Scientist: What is the target, and where does the binder sit on it?

Colleague: It is a YfiR family protein from Comamonadaceae. The site combines helices, a short stretch of strand and nearby loops. All structures and outcomes here are computed predictions, and none is a measurement.

Scientist: The target's sequence is: MSVRPALPPDRARRRLLAAAAALLPLAAGAQGLAPPRDTLVKAAFLHKFASFVEWPPGAFPKADAPLRIGILGDDLLWRDLNELAHDRDRDGHPVQVARLAPADALAGFHILYIKASSPARIADLLAGVPEGTLTIADSDGAHPRGAVLSFYLEDGRVRFGVSPDAAARQKLRLSPRLLAIARIVQ

The starting design, a 70-residue minibinder of two helices joined by a loop, is: MEEERRRLERALERLLRRLERRIRYYRFVLRFLAAGGGGDPEVLAYFRRSFRKAKRAYRAVRRAYRRLRR

The two are predicted to dock like this:
Amino acid sequence: MSVRPALPPDRARRRLLAAAAALLPLAAGAQGLAPPRDTLVKAAFLHKFASFVEWPPGAFPKADAPLRIGILGDDLLWRDLNELAHDRDRDGHPVQVARLAPADALAGFHILYIKASSPARIADLLAGVPEGTLTIADSDGAHPRGAVLSFYLEDGRVRFGVSPDAAARQKLRLSPRLLAIARIVQ
Amino acid sequence: MEEERRRLERALERLLRRLERRIRYYRFVLRFLAAGGGGDPEVLAYFRRSFRKAKRAYRAVRRAYRRLRR
Repeated sequence: MSVRPALPPDRARRRLLAAAAALLPLAAGAQGLAPPRDTLVKAAFLHKFASFVEWPPGAFPKADAPLRIGILGDDLLWRDLNELAHDRDRDGHPVQVARLAPADALAGFHILYIKASSPARIADLLAGVPEGTLTIADSDGAHPRGAVLSFYLEDGRVRFGVSPDAAARQKLRLSPRLLAIARIVQ
Repeated sequence: MEEERRRLERALERLLRRLERRIRYYRFVLRFLAAGGGGDPEVLAYFRRSFRKAKRAYRAVRRAYRRLRR
């Protein structure tokens, strides 16, 4: 006759299972703070990206020439970035943030952000962008052709990919520290 | 009952994986935004607090999961 270890009664096991299940909502919902808007997180990333990029000679004709950022397709992001950048220089360059309309020229920026409904639409817009531009895409899809950086969602959270090939075509040097933490794409 | 237990085991496993991804994400954001100083204090404070909370939640769920499997 085998001596079996005492099993908990079915009621005790059911109570343990119910108690464990009750912990799930508490673990998921007990943060206490609303998450920042996705546009605030993206604005923080955009502002920080400049610290990881070296523009070619002549991009800043004077030591205090502004760092120019163009935002196309997301007015909330433009507002959040403009507010974040207001009192913050980038290596001695005052930051200027422009809200762009679809018909506006996409030249004259060190950083150009484009949000559109598809990667193909963004790729079309980027085809006319001059050399020396950190191009940043935001769409529901794959990394657009011509974008140096792209935002994407992973588990509902903002992340970004980087294309070293696109950076090279733009004559931008990316810090290895940026490459180490981004998703590398072609 | 056994189906309920297996369903709960799989739910806790999914929650642990989700919390692991969340912890990795918060670490990524904090490493990126805090590097070299000059990060937005409100954004950093949110992610620091969220990182701590996610780690605590992960440990609590892991303990519950291990007890369920005994």

What happens with the binder replacement Leu33→Tyr?

Colleague: It is predicted to be tolerated, without a gain, so the starting design remains the current lead. At the end of the binder's first helix, Leu33 rests against target Ala44 and Phe45, and its backbone hydrogen-bonds to target Lys48. Tyrosine keeps that bond and Ala44, trading Phe45 for packing on Lys48. The pose shifts, and the binder's N-terminal end loses contacts.

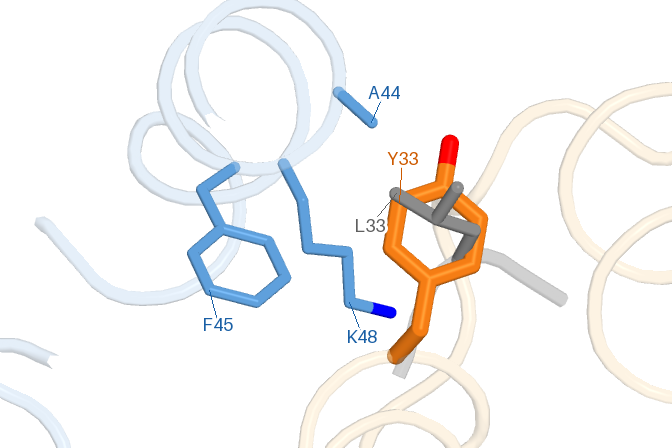
Leu33→Tyr beside target Ala44, Phe45 and Lys48, with the old side chain gray, the new one orange and target residues blue. Dashes in these pictures mark polar contacts in a single prediction; only those that persist from model to model count as bonds in the text.

Scientist: And Leu33→Lys?

Colleague: That candidate is predicted to bind worse. It has no reliable pose from which to read new contacts. Plausibly, a positive charge fits poorly on a nonpolar patch beside the target's own Lys48.

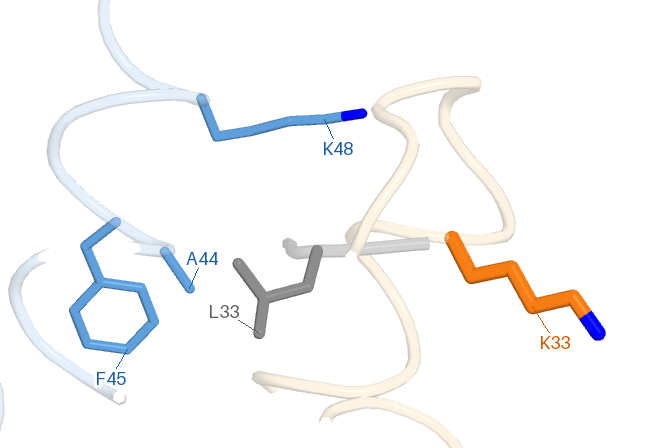
Leu33→Lys, overlaid on the earlier pose, with target Ala44, Phe45 and Lys48.

Scientist: What about Leu15→Phe with Gly36→Ser?

Colleague: The pair is predicted to bind about as well as the current lead. In the first helix, position 15 exchanges target Leu24 for Ala27 as the pose shifts. In the loop, glycine only grazes target Lys48, and serine grazes both Lys48 and Arg177. Neither replacement is kept.

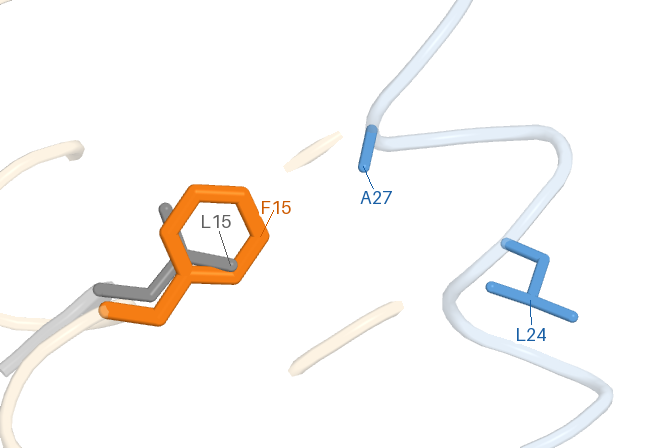
Leu15→Phe with target Leu24 and Ala27.

Scientist: How does Tyr25→Trp fare?

Colleague: It is expected to enhance affinity greatly, and this candidate becomes the current lead. Tyr25, in the first helix, lies along the target strand from Arg157 to Arg159 and hydrogen-bonds to the backbone of Val158. Tryptophan keeps that bond and the Arg157 contact, gives up packing on Val158 and Arg159, and reaches target Val41. Its larger ring probably bridges strand and helix better.

The pose also shifts. Binder Arg22 gains a hydrogen bond to the backbone of target Leu33, and binder Glu42 forms a salt bridge with target Arg88, while N-terminal contacts are lost.

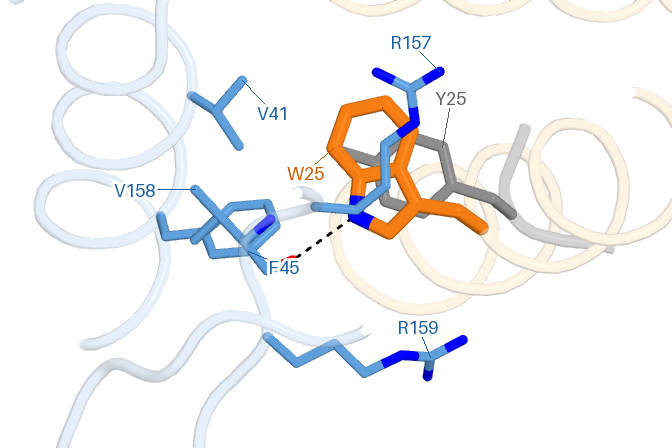
Tyr25→Trp with target Val41, Phe45, Arg157, Val158 and Arg159.

Scientist: What does Leu8→Val do?

Colleague: Predicted binding is essentially unchanged, and the current lead stays. Leu8, early in the first helix, has no consistent target contact in this pose, and valine only brushes target Ala20. There seems to be little to lose or gain.

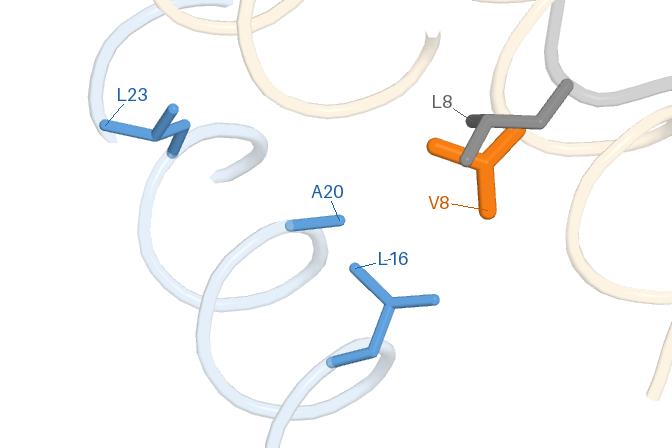
Leu8→Val with target Leu16, Ala20 and Leu23.

Scientist: And Leu8→Arg with Leu33→Val?

Colleague: This is expected to be a much weaker binder. No dependable pose emerges. Binder Leu33 packs against target Lys48 and bonds to it through the backbone, and a shorter, branched valine might disturb that arrangement. But arginine also puts a charge near a nonpolar target helix, so either could be responsible.

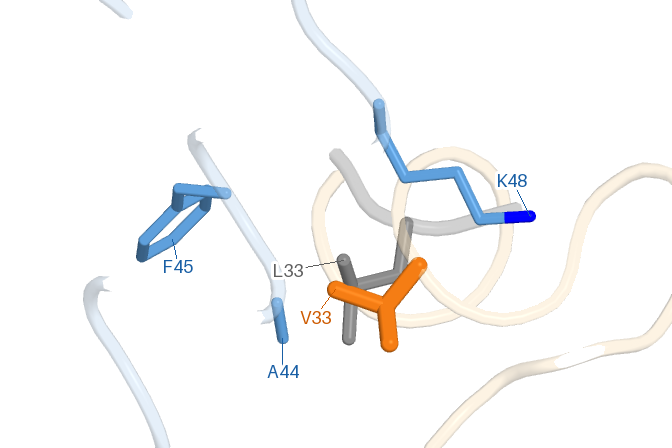
Leu33→Val with target Ala44, Phe45 and Lys48.

Scientist: What comes of Glu4→Gln with Tyr46→Glu?

Colleague: Together they are expected to reduce affinity. Position 4 skims target Leu16 with either side chain. In the second helix, Tyr46 packs against target Pro36, whereas glutamate hardly reaches Pro36 or Leu40. The salt bridge from binder Glu42 to target Arg88 also disappears. Losing an aromatic face against proline is a likely cost, though the pair doesn't isolate it.

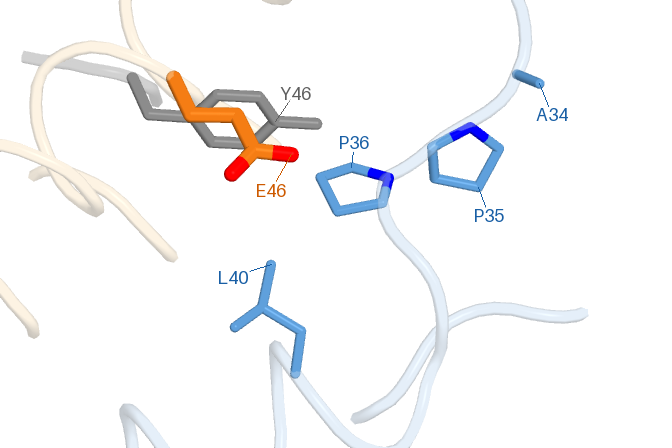
Tyr46→Glu with target Ala34, Pro35, Pro36 and Leu40.

Scientist: How about Arg21→Val with Ser50→Tyr?

Colleague: The combination is predicted to be advantageous, and both replacements enter the current lead. In the first helix, valine makes lighter contact with target Asp155 than arginine does. In the second, Ser50 has no lasting contact, but tyrosine lies against target Pro36. Binder Tyr46 and Phe47 also gain packing on target Leu40 and Val41, respectively. Aromatic rings suit proline's flat, nonpolar surface, which may explain the gain, although the valine could contribute.

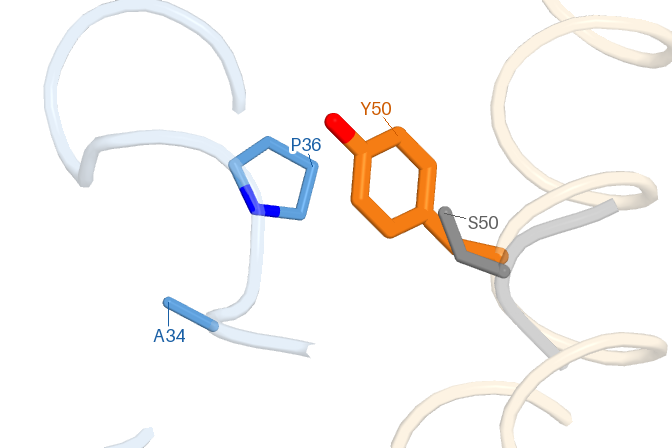
Ser50→Tyr with target Ala34 and Pro36.

Scientist: What about Leu8→Met with Leu68→Phe?

Colleague: They are predicted to be tolerated, with no advantage, and neither is carried forward. Both leucines sit far from the binder's loop and just graze the target's N-terminal helix. Methionine now packs on target Leu23, and phenylalanine on target Leu16 and Ala19. The contacts don't explain why this closer packing brings no benefit.

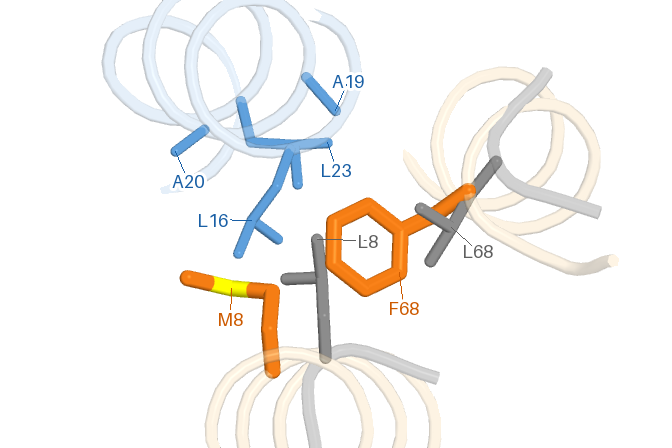
Leu8→Met and Leu68→Phe with target Leu16, Ala19, Ala20 and Leu23.

Scientist: And Phe32→Tyr with Gly37→Glu?

Colleague: The candidate is predicted to bind worse. Phe32, late in the first helix, sits among target Phe45, Lys48, Phe49, Phe52, Phe160 and Ile181. Tyrosine keeps those, adds Leu178, and hydrogen-bonds to the backbone of Phe45 and Phe49. In the loop, glutamate retains glycine's backbone bond to target Lys48. The contacts alone don't account for the loss. Burying a hydroxyl may cost more than its bonds return, or the loop may need glycine's flexibility.

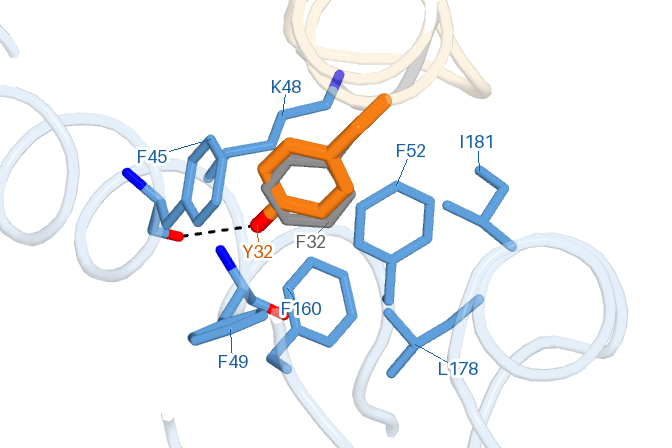
Phe32→Tyr with target Phe45, Lys48, Phe49, Phe52, Phe160, Leu178 and Ile181.

Scientist: What happens with Leu19→Ala and Tyr26→Arg?

Colleague: This pair is predicted to be severely damaging. Both lie in the first helix. Tyr26 rests on target Pro36, and arginine finds no stable contact, so another ring is lost from that proline. Position 19 has no consistent target contact either way, but alanine might loosen packing between the binder's helices.

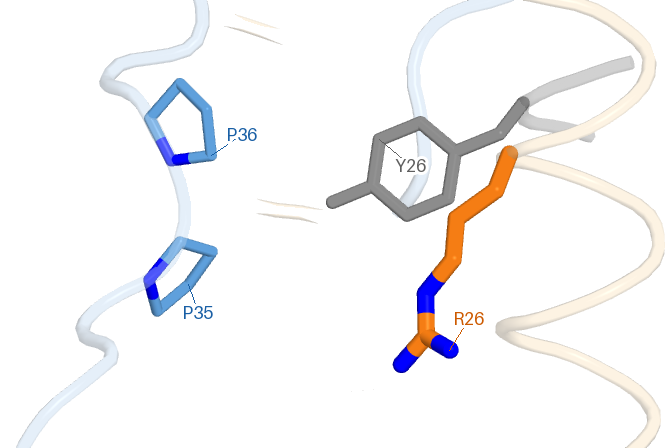
Tyr26→Arg with target Pro35 and Pro36.

Scientist: Suppose Phe32→Tyr comes with Gly39→Lys?

Colleague: Expected affinity falls sharply. The pose is too uncertain to give new contacts. Gly39, in the binder's loop, lies just within reach of target Lys48, so lysine could bring repulsion or alter the turn. Both candidates with Tyr32 are predicted to bind worse, but both also replace a loop glycine, which leaves the cause open.

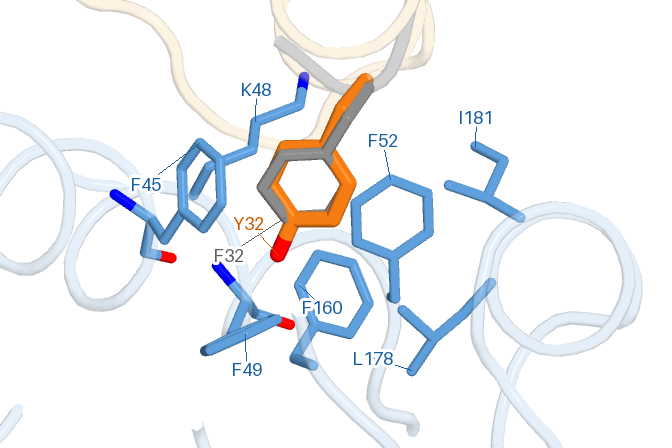
Phe32→Tyr, overlaid on the earlier pose, with target Phe45, Lys48, Phe49, Phe52, Phe160, Leu178 and Ile181.

Scientist: How do Phe32→Val and Ala57→Phe fare?

Colleague: The result is expected to be a stronger binder, and it becomes the current lead. Valine keeps target Phe45, Phe160 and Ile181 while giving up Lys48, Phe49 and Phe52. In the second helix, Ala57 scarcely touches target Leu33, whereas phenylalanine packs on target Leu26 and Leu33. That nonpolar contact may outweigh what valine gives up, or valine may fit more comfortably. Either way, position 32 apparently doesn't need a ring in this combination.

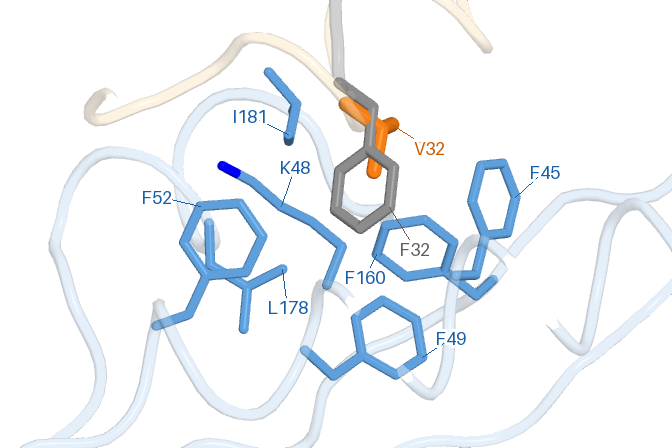
Phe32→Val with target Phe45, Lys48, Phe49, Phe52, Phe160, Leu178 and Ile181.

Scientist: What about Leu33→Trp?

Colleague: It is expected to reduce affinity. Like leucine, tryptophan packs on target Ala44, Phe45 and Lys48, but its backbone bond to Lys48 is gone, and binder Gly36 makes one instead. Binder Phe28 and Val29 lose target Phe45, and binder Tyr26 loses target Pro36. Tyrosine is tolerated here in the starting design, so the trouble may be tryptophan's extra bulk displacing its neighbours.

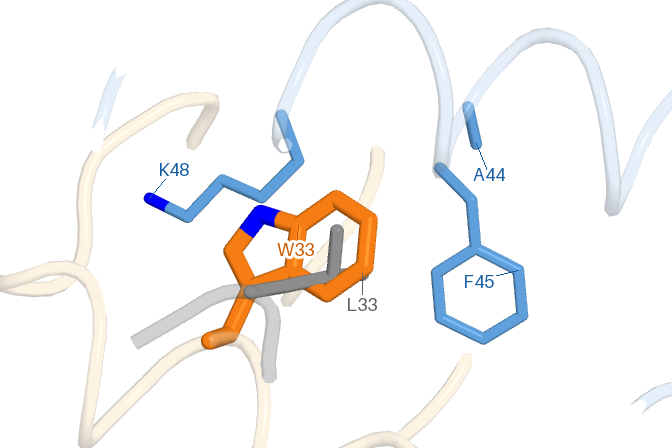
Leu33→Trp with target Ala44, Phe45 and Lys48.

Scientist: And Arg22→Ala with Ala64→Val?

Colleague: Predicted affinity stays about level, so the current lead is retained. Alanine removes binder Arg22's hydrogen bond to the backbone of target Leu33, but also its like-charge approach to target Arg157. In the second helix, valine keeps target Leu23 and adds Ala20. The pose shifts, and gains and losses may cancel.

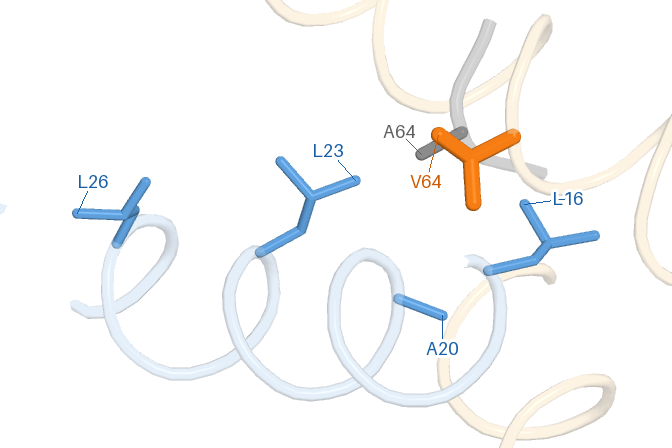
Ala64→Val with target Leu16, Ala20, Leu23 and Leu26.

Scientist: What do Phe28→His and Phe47→Met do?

Colleague: That candidate is predicted to bind far worse. Phe28, in the first helix, packs on target Phe45, Arg159 and Phe160, and the more polar histidine keeps only Arg159. Phe47, in the second, covers target Pro36, Val41 and Ala44, and methionine keeps only Pro36. Both helices lose nonpolar contact, which probably explains the drop, though their shares can't be separated.

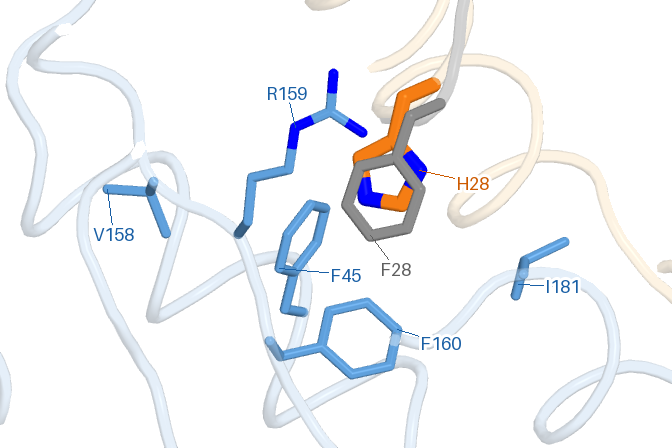
Phe28→His with target Phe45, Val158, Arg159, Phe160 and Ile181.

Scientist: Which design is best overall?

Colleague: The one carrying Arg21→Val, Tyr25→Trp, Phe32→Val, Ser50→Tyr and Ala57→Phe. It is predicted to bind far better than the starting design, with a confidently modelled interface. Its sequence is: MEEERRRLERALERLLRRLEVRIRWYRFVLRVLAAGGGGDPEVLAYFRRYFRKAKRFYRAVRRAYRRLRR

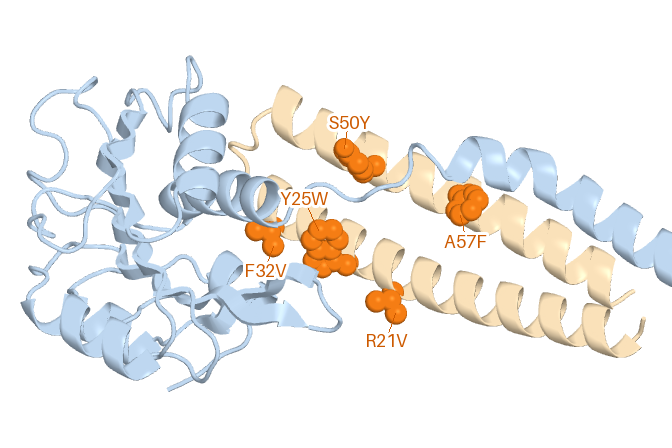
The whole final complex, with the target pale blue, the binder pale orange and side chains that differ from the start as orange spheres.

Scientist: So what does this target want from a binder?

Colleague: The predictions favor broad nonpolar packing from both helices. The clearest single gain is tryptophan at binder position 25, spanning target Val41 and Arg157 while bonding to the backbone of Val158. Around target Phe45, they favor binder Phe28, a nonpolar residue such as valine at 32, and leucine at 33, whose backbone joins the binder's loop in holding target Lys48.

They also favor aromatic rings at binder positions 26, 46, 47 and 50 around target Pro36, and phenylalanine at 57 against target Leu26 and Leu33. That evidence comes from paired replacements, so each position's role is less certain.

They disfavor lysine or tryptophan at binder position 33 and, more tentatively, charged or polar replacements for those rings, tyrosine at 32, and charged residues in place of loop glycines 37 and 39. Extra packing against the target's N-terminal helix from binder positions 8, 64 and 68 brings no predicted gain in these candidates.